The starting design is a 79-residue helical minibinder set against an exonuclease.

Target sequence: MIKVTKDQFYKLKFETEYIIKVNQDDTNICGKAHKVLHSLKEIESDFIAVQNLMDDNISSVYIEDYTIGQIRDLMRYIK

Starting binder: MSEAEKRRIDIKVAHMQDAFDQKVSKIRKGELPLSPKVIEKAENALNNAEKAVDKMPPEERKKFIETLEKQIKELKELQ

Predicted complex (target, then binder):
């Protein structure tokens, strides 16, 4: 599990969305990028729920090893 | 509990623990004032955290909640 800033998290999410946009014709790249994006959306939903539960802002986002593995798999195909 | 559900709970726990750690740290550094209202919010956040982790294995859940209770006790001792 790794700890990143909110800015780093949203940059990662934006970059994943961009990869989908520019690789629409490559079903393998898009499939892998959609798996990453689904995981990032779940992480976003969970950390927003914690902010509401704590009635406070959170400055850090935790990305689990499963999602890191998905990102590494995607990056292998876009190089 | 499924592996996917366990992963989501673990991430939620990491965010909740980090939020408490940051609050305690800011108060000790003098960056955030300590007041009865801050203690009340921390106690409410603990109650919400306990409900959010009701499906955790009992031993893990107990350790997590005990850590947060210790942090609230530390804040009360700083008053």
């Amino acid at each position: 599990m790794i700890k990143v800033t909110k800015d780093q998290f949203y940059k990662l999410k934006f970059e994943t969305e961009y990869i989908i946009k520019v690789n629409q014709d490559d079903t393998n790249i898009c499939g892998k990028a959609h798996k990453v994006l689904h995981s990032l959306k779940e992480i976003e939903s969970d950390f927003i729920a914690v902010q509401n539960l704590m009635d406070d802002n959170i400055s850090s986002v935790y990305i689990e090893d499963y999602t890191i593995g998905q990102i590494r798999d995607l990056m292998r195909y876009i190089k | 509990m499924s592996e996917a559900e366990k992963r989501r709970i673990d991430i939620k726990v990491a965010h909740m623990q980090d939020a408490f750690d940051q609050k305690v740290s800011k108060i000790r550094k003098g960056e955030l004032p300590l007041s009865p209202k801050v203690i009340e919010k921390a106690e409410n956040a603990l109650n919400n955290a306990e409900k959010a982790v009701d499906k955790m294995p009992p031993e893990e859940r107990k350790k997590f909640i005990e850590t947060l209770e210790k942090q609230i006790k530390e804040l009360k001792e700083l008053q």

Structures and binding effects here are all a prediction model's judgments, not measurements.

Binder helix 1 lies across a hydrophobic patch formed by target F47, V50, L53, M54 and Y62. At one end, binder R7 pairs with target E64, and at the other, binder K23 pairs with target D56. Helix 2 meets target L53, M54 and D55. Every mutation is in the binder and is made on the current lead, initially this design.

H15I with Q22E is predicted to be neutral and is not kept. In helix 1, isoleucine preserves histidine's packing against the patch but loses its hydrogen bond to the backbone of target Y62. E22 hydrogen-bonds to target S59, as glutamine does.

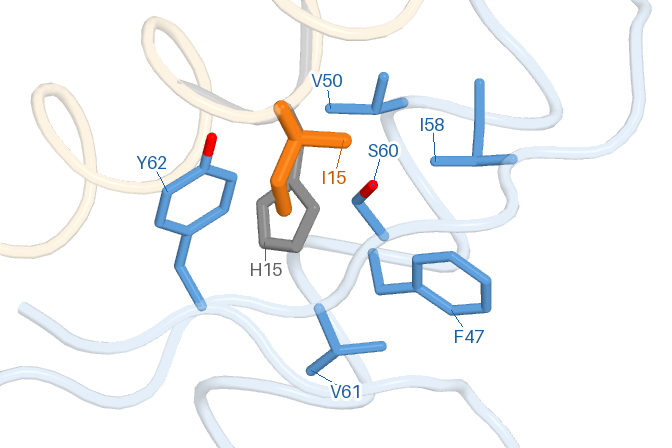
H15I, with the old side chain gray, the new one orange, and target residues including F47, V50 and Y62 blue. Each close-up shows one of several predicted models, with close polar atoms joined by dashes; the discussion ignores those that don't recur across predictions.

D18L leaves the ranking about the same, so the lead stands. This helix 1 position trades a salt bridge to target K3 and a hydrogen bond to Y62 for plain packing on target S60 and Y62, suggesting those polar bonds are replaceable.

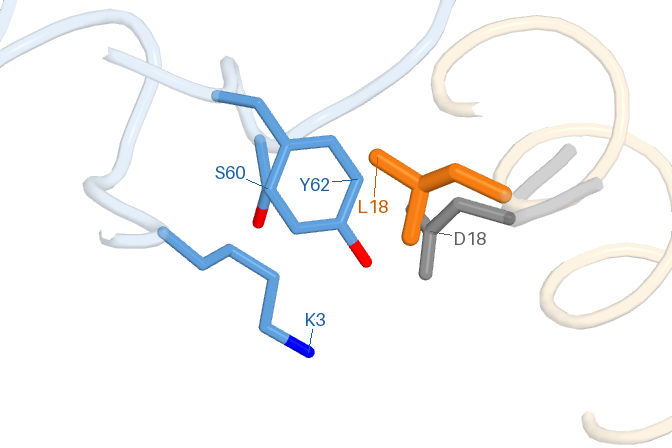
D18L beside target K3, S60 and Y62.

I11R with Q22N is predicted to stabilize the complex and becomes the current lead. Where isoleucine only rests against target E64, arginine reaches target I43 and forms salt bridges with D46 and E64. N22 retains the bond to target S59. A long cation plausibly suits this acidic corner, though neither mutation is tested alone.

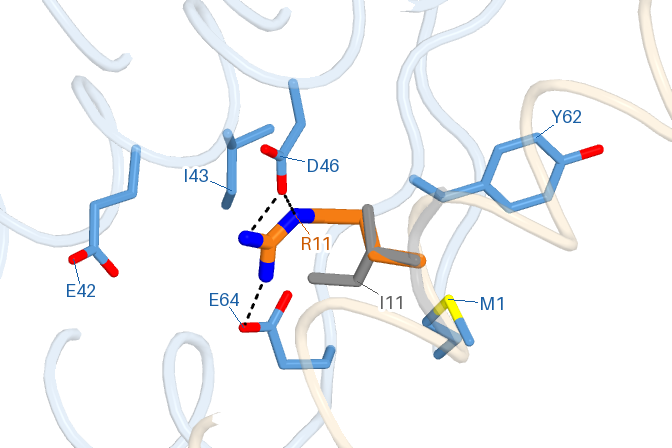
I11R among target I43, D46 and E64.

R11A ranks lower and is dropped. Alanine only grazes target M1, giving up the salt bridges and the contact with target I43. It is probably too short to span the gap.

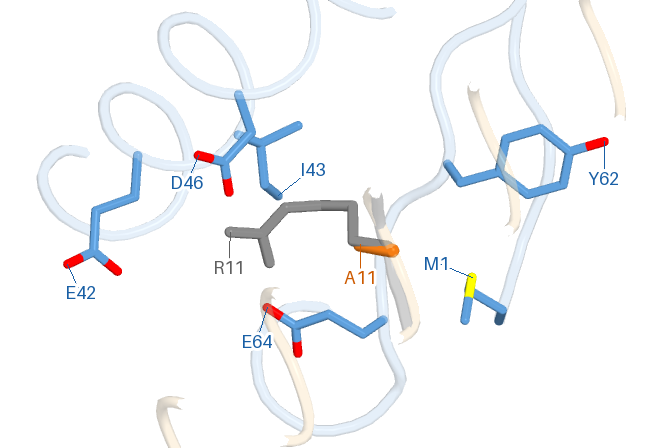
R11A with target M1, I43, D46 and E64.

R11M with K23L is predicted to bind far more weakly and is discarded. The pair removes the charges that engage target D46, E64 and D56. The binder cannot be placed reliably, so there are no new contacts to interpret.

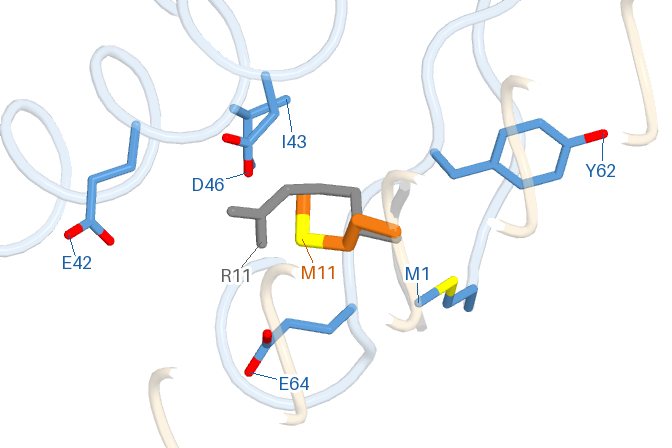
R11M near target I43, D46 and E64.

R11K with A19L ranks level with the lead, which stays. Lysine keeps the salt bridges to target D46 and E64 and adds E42. In helix 1, L19 lies against target M54, D56 and I58, yet the added contacts bring no net gain.

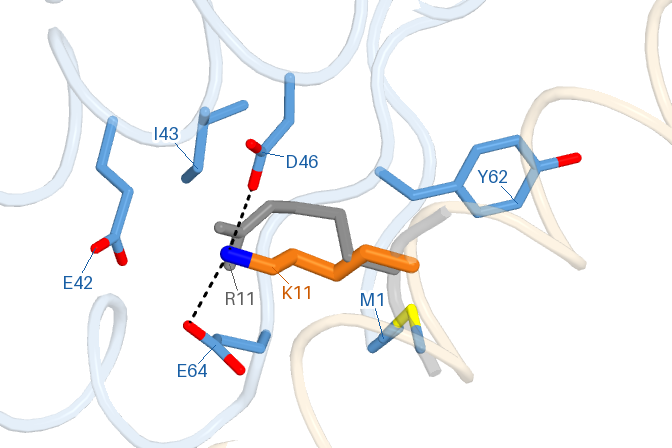
R11K facing target E42, D46 and E64.

N48E is predicted to bind more tightly and is carried forward. This helix 2 residue still leans on target L53 but no longer hydrogen-bonds to its backbone. Binder K23 gains contact with target M54 and D56, while some packing elsewhere is lost. The benefit may come from this resettling, since the local contacts do not explain it.

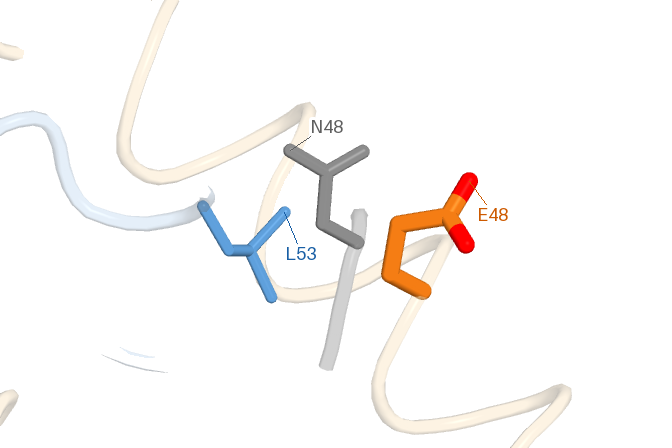
N48E next to target L53.

L32E with K41H ranks higher, and both join the lead. In helix 2, histidine gives up lysine's salt bridge to target D55 and sits against target M54 and D55, while binder A45 regains M54. Loop residue 32, previously without a lasting contact, now puts a negative charge near target D56, which would normally repel. Better packing around M54 may outweigh that, but the two effects cannot be separated.

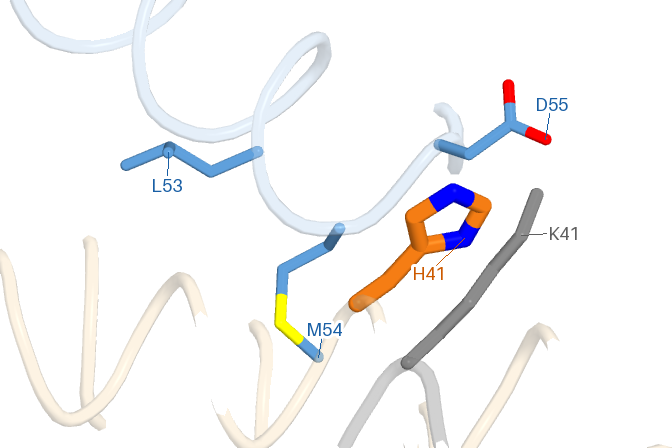
K41H alongside target L53, M54 and D55.

F20Y with K23Y is predicted to destabilize the complex severely and is rejected. In the lead, both helix 1 residues cover target M54, and K23 pairs with target D56. Neither tyrosine holds a consistent contact, and binder K26 also loses its salt bridge to D56. The larger rings may push this end of the helix away.

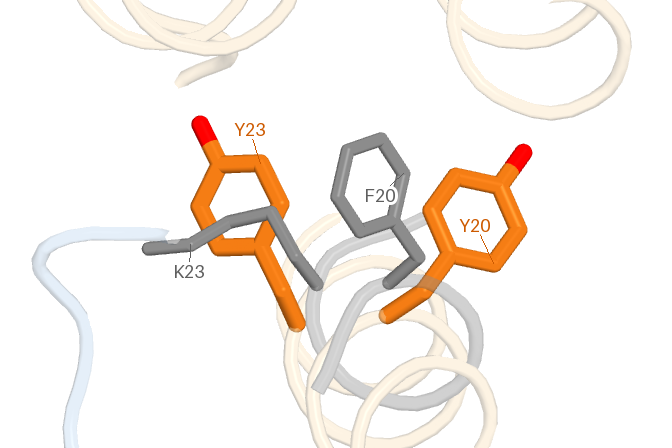
K23Y and F20Y, with the old binder overlaid on the new pose.

R11L is predicted to be neutral, so arginine stays. Leucine loses the salt bridges but nestles against target M1, I43, Y62, I63 and E64, while binder R7 and R8 pair with target E64 and E42, respectively. Charge at position 11 thus seems dispensable when packing and neighboring arginines compensate.

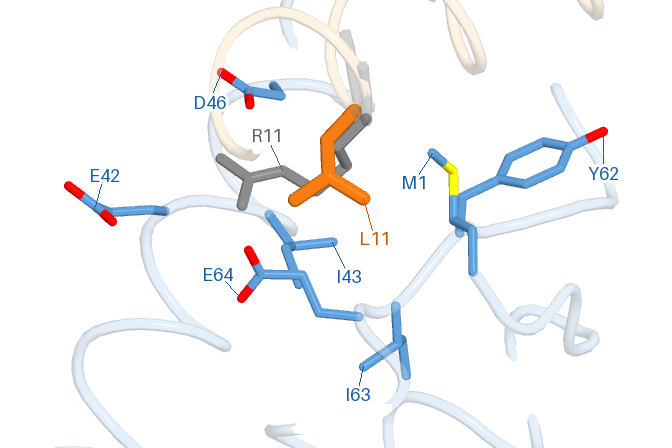
R11L amid target M1, I43, Y62, I63 and E64.

K23R with K37E ranks far lower and is set aside. Arginine preserves the salt bridge to target D56, and position 37 in helix 2 has no persistent target contact in either form. The contacts do not explain the drop, though reversing a charge could be unfavorable against this acidic surface.

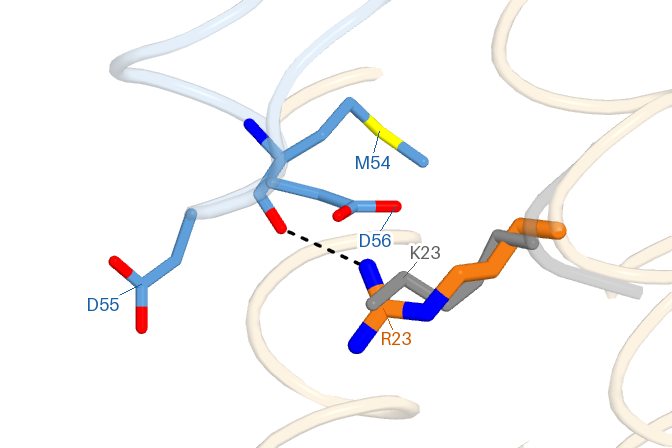
K23R by target M54, D55 and D56.

H15Q with H41K leaves predicted binding essentially unchanged and is not adopted. Glutamine keeps histidine's contacts with target F47 and Y62, adding target V50 and a hydrogen bond to the S60 backbone. Lysine restores the salt bridge to target D55, but binder positions 41 and 45 let go of target M54.

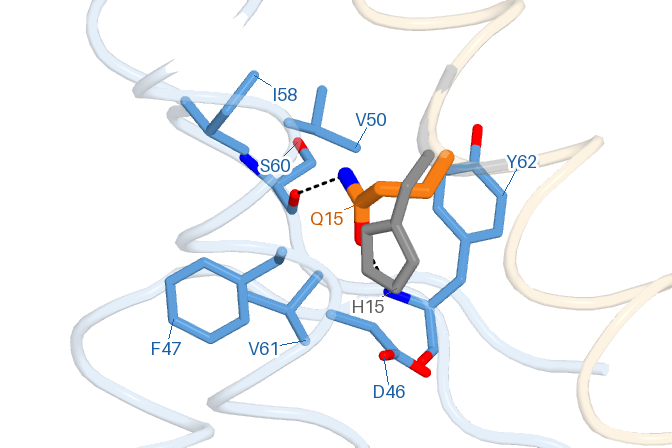
H15Q with target F47, V50, S60 and Y62.

N22E is predicted to be strongly deleterious, so asparagine remains. Glutamate hydrogen-bonds to target S59, which asparagine only brushes in this lead, while binder A45 loses target M54. These changes hardly account for so large a loss. Glutamate here was tolerated alongside H15I in the starting design, so its cost appears to depend on context.

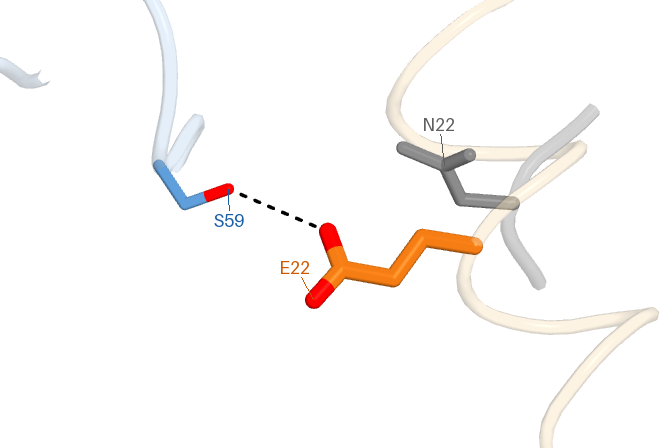
N22E near target S59, with the old binder overlaid on the new pose.

R8K makes no real difference to the ranking and is not retained. Arginine at this helix 1 site skims target E42 and E64, and lysine skims target E42 and D46. Either cation seems adequate at the rim.

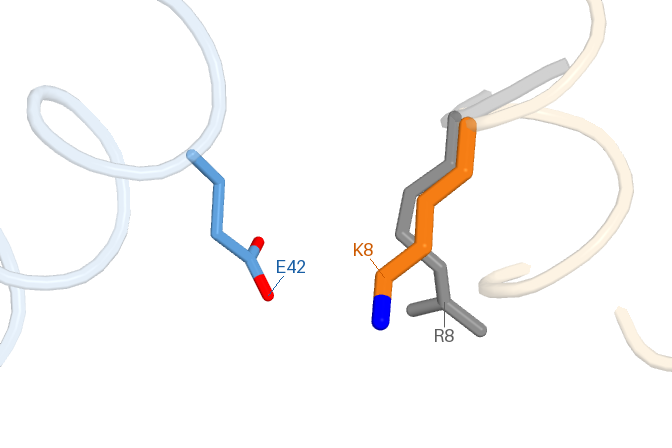
R8K opposite target E42.

E48P is predicted to weaken binding and is dropped. Proline still touches target L53, but binder A45 shifts from target M54 to L53. Lacking a backbone amide hydrogen, proline may distort helix 2.

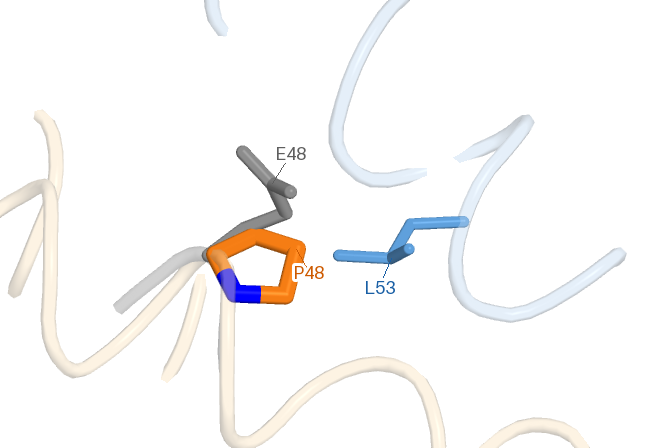
E48P beside target L53.

H41R with A45L ranks below the lead and is not kept. Arginine contacts target M54 and D55 as histidine does, and leucine extends alanine's contact with M54 to target L53. Binder F20 loses M54, however, hinting that the bulkier pair crowds it out.

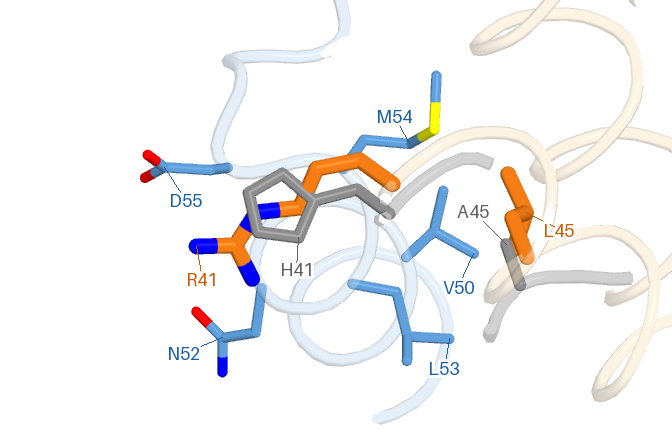
H41R and A45L around target L53, M54 and D55.

N44V is predicted to be neutral, leaving the lead in place. Asparagine at this helix 2 site has no regular target partner, and valine only just reaches target L53, probably too lightly to matter.

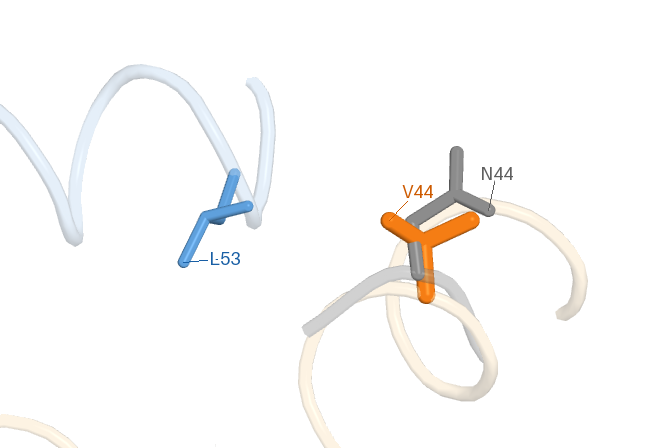
N44V near target L53.

D10I with M16L is predicted to destabilize the complex greatly and is discarded. In helix 1, isoleucine firms up a faint contact with target M1, and leucine meets target V50 as methionine does. Binder R7 loses target Y66 and binder K12 loses target D46, so the helix may shift, but the cause is unclear.

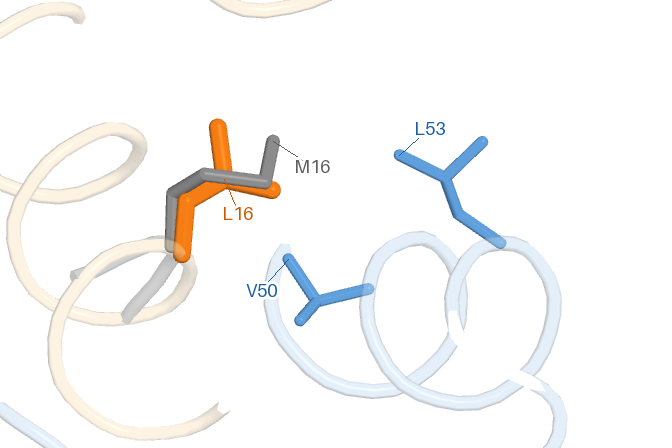
M16L with target V50 and L53.

A19G with K23A ranks much lower and is rejected. Position 19 touches the target only lightly before and after, whereas A23 loses the salt bridge to target D56 and most of the contact with M54. Glycine may also loosen helix 1, so either mutation could contribute.

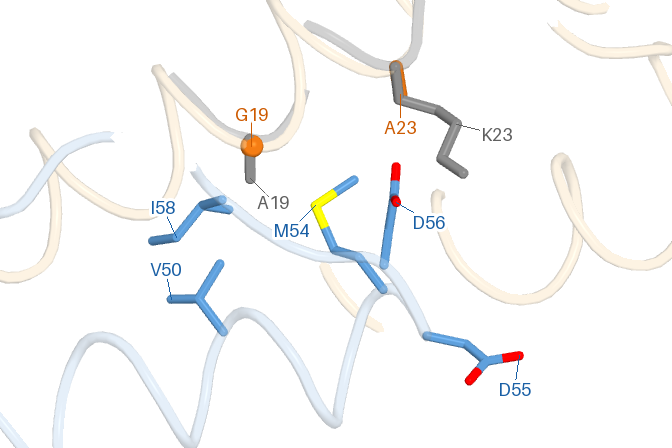
K23A and A19G across from target M54, D56 and I58.

The best design carries I11R, Q22N, L32E, K41H and N48E. It ranks far above the start, and its interface is predicted with confidence.

Final binder: MSEAEKRRIDRKVAHMQDAFDNKVSKIRKGEEPLSPKVIEHAENALNEAEKAVDKMPPEERKKFIETLEKQIKELKELQ

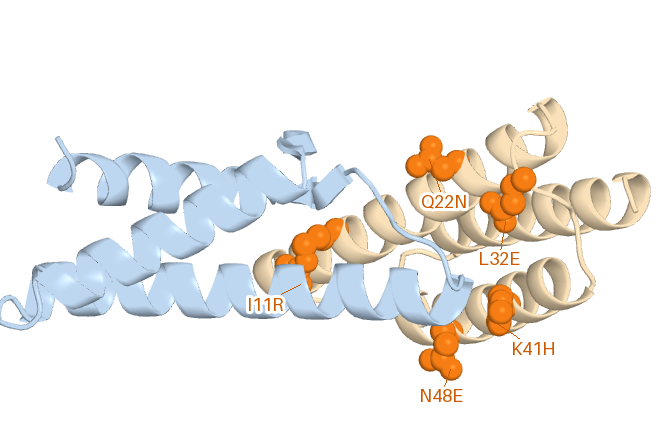
The final complex, with the target pale blue, the binder pale orange and the side chains that differ from the start as orange spheres.

Against this target, the predictions favor a helix that covers the hydrophobic patch and offers positive charge to the acidic residues at both ends. Binder position 11 wants enough reach to engage the corner around target I43, D46 and E64. Arginine and leucine both serve, as does lysine alongside A19L, while alanine falls short. In the center, binder position 15 should cover target F47 and Y62, with histidine, glutamine and isoleucine all apparently acceptable, and M16 and F20 supply nonpolar contact with target V50 and M54. Binder K23, facing target D56, is best kept as lysine: every variant replacing it ranks far lower, although each carries a second mutation.

On helix 2, the predictions favor H41 (introduced with loop E32), a small A45 and E48 along target L53 to D55. They disfavor proline at 48, glutamate at 22 in the final background, and the bulkier pairs tried at binder positions 20 and 23 or 41 and 45, both of which pull position 20 off target M54.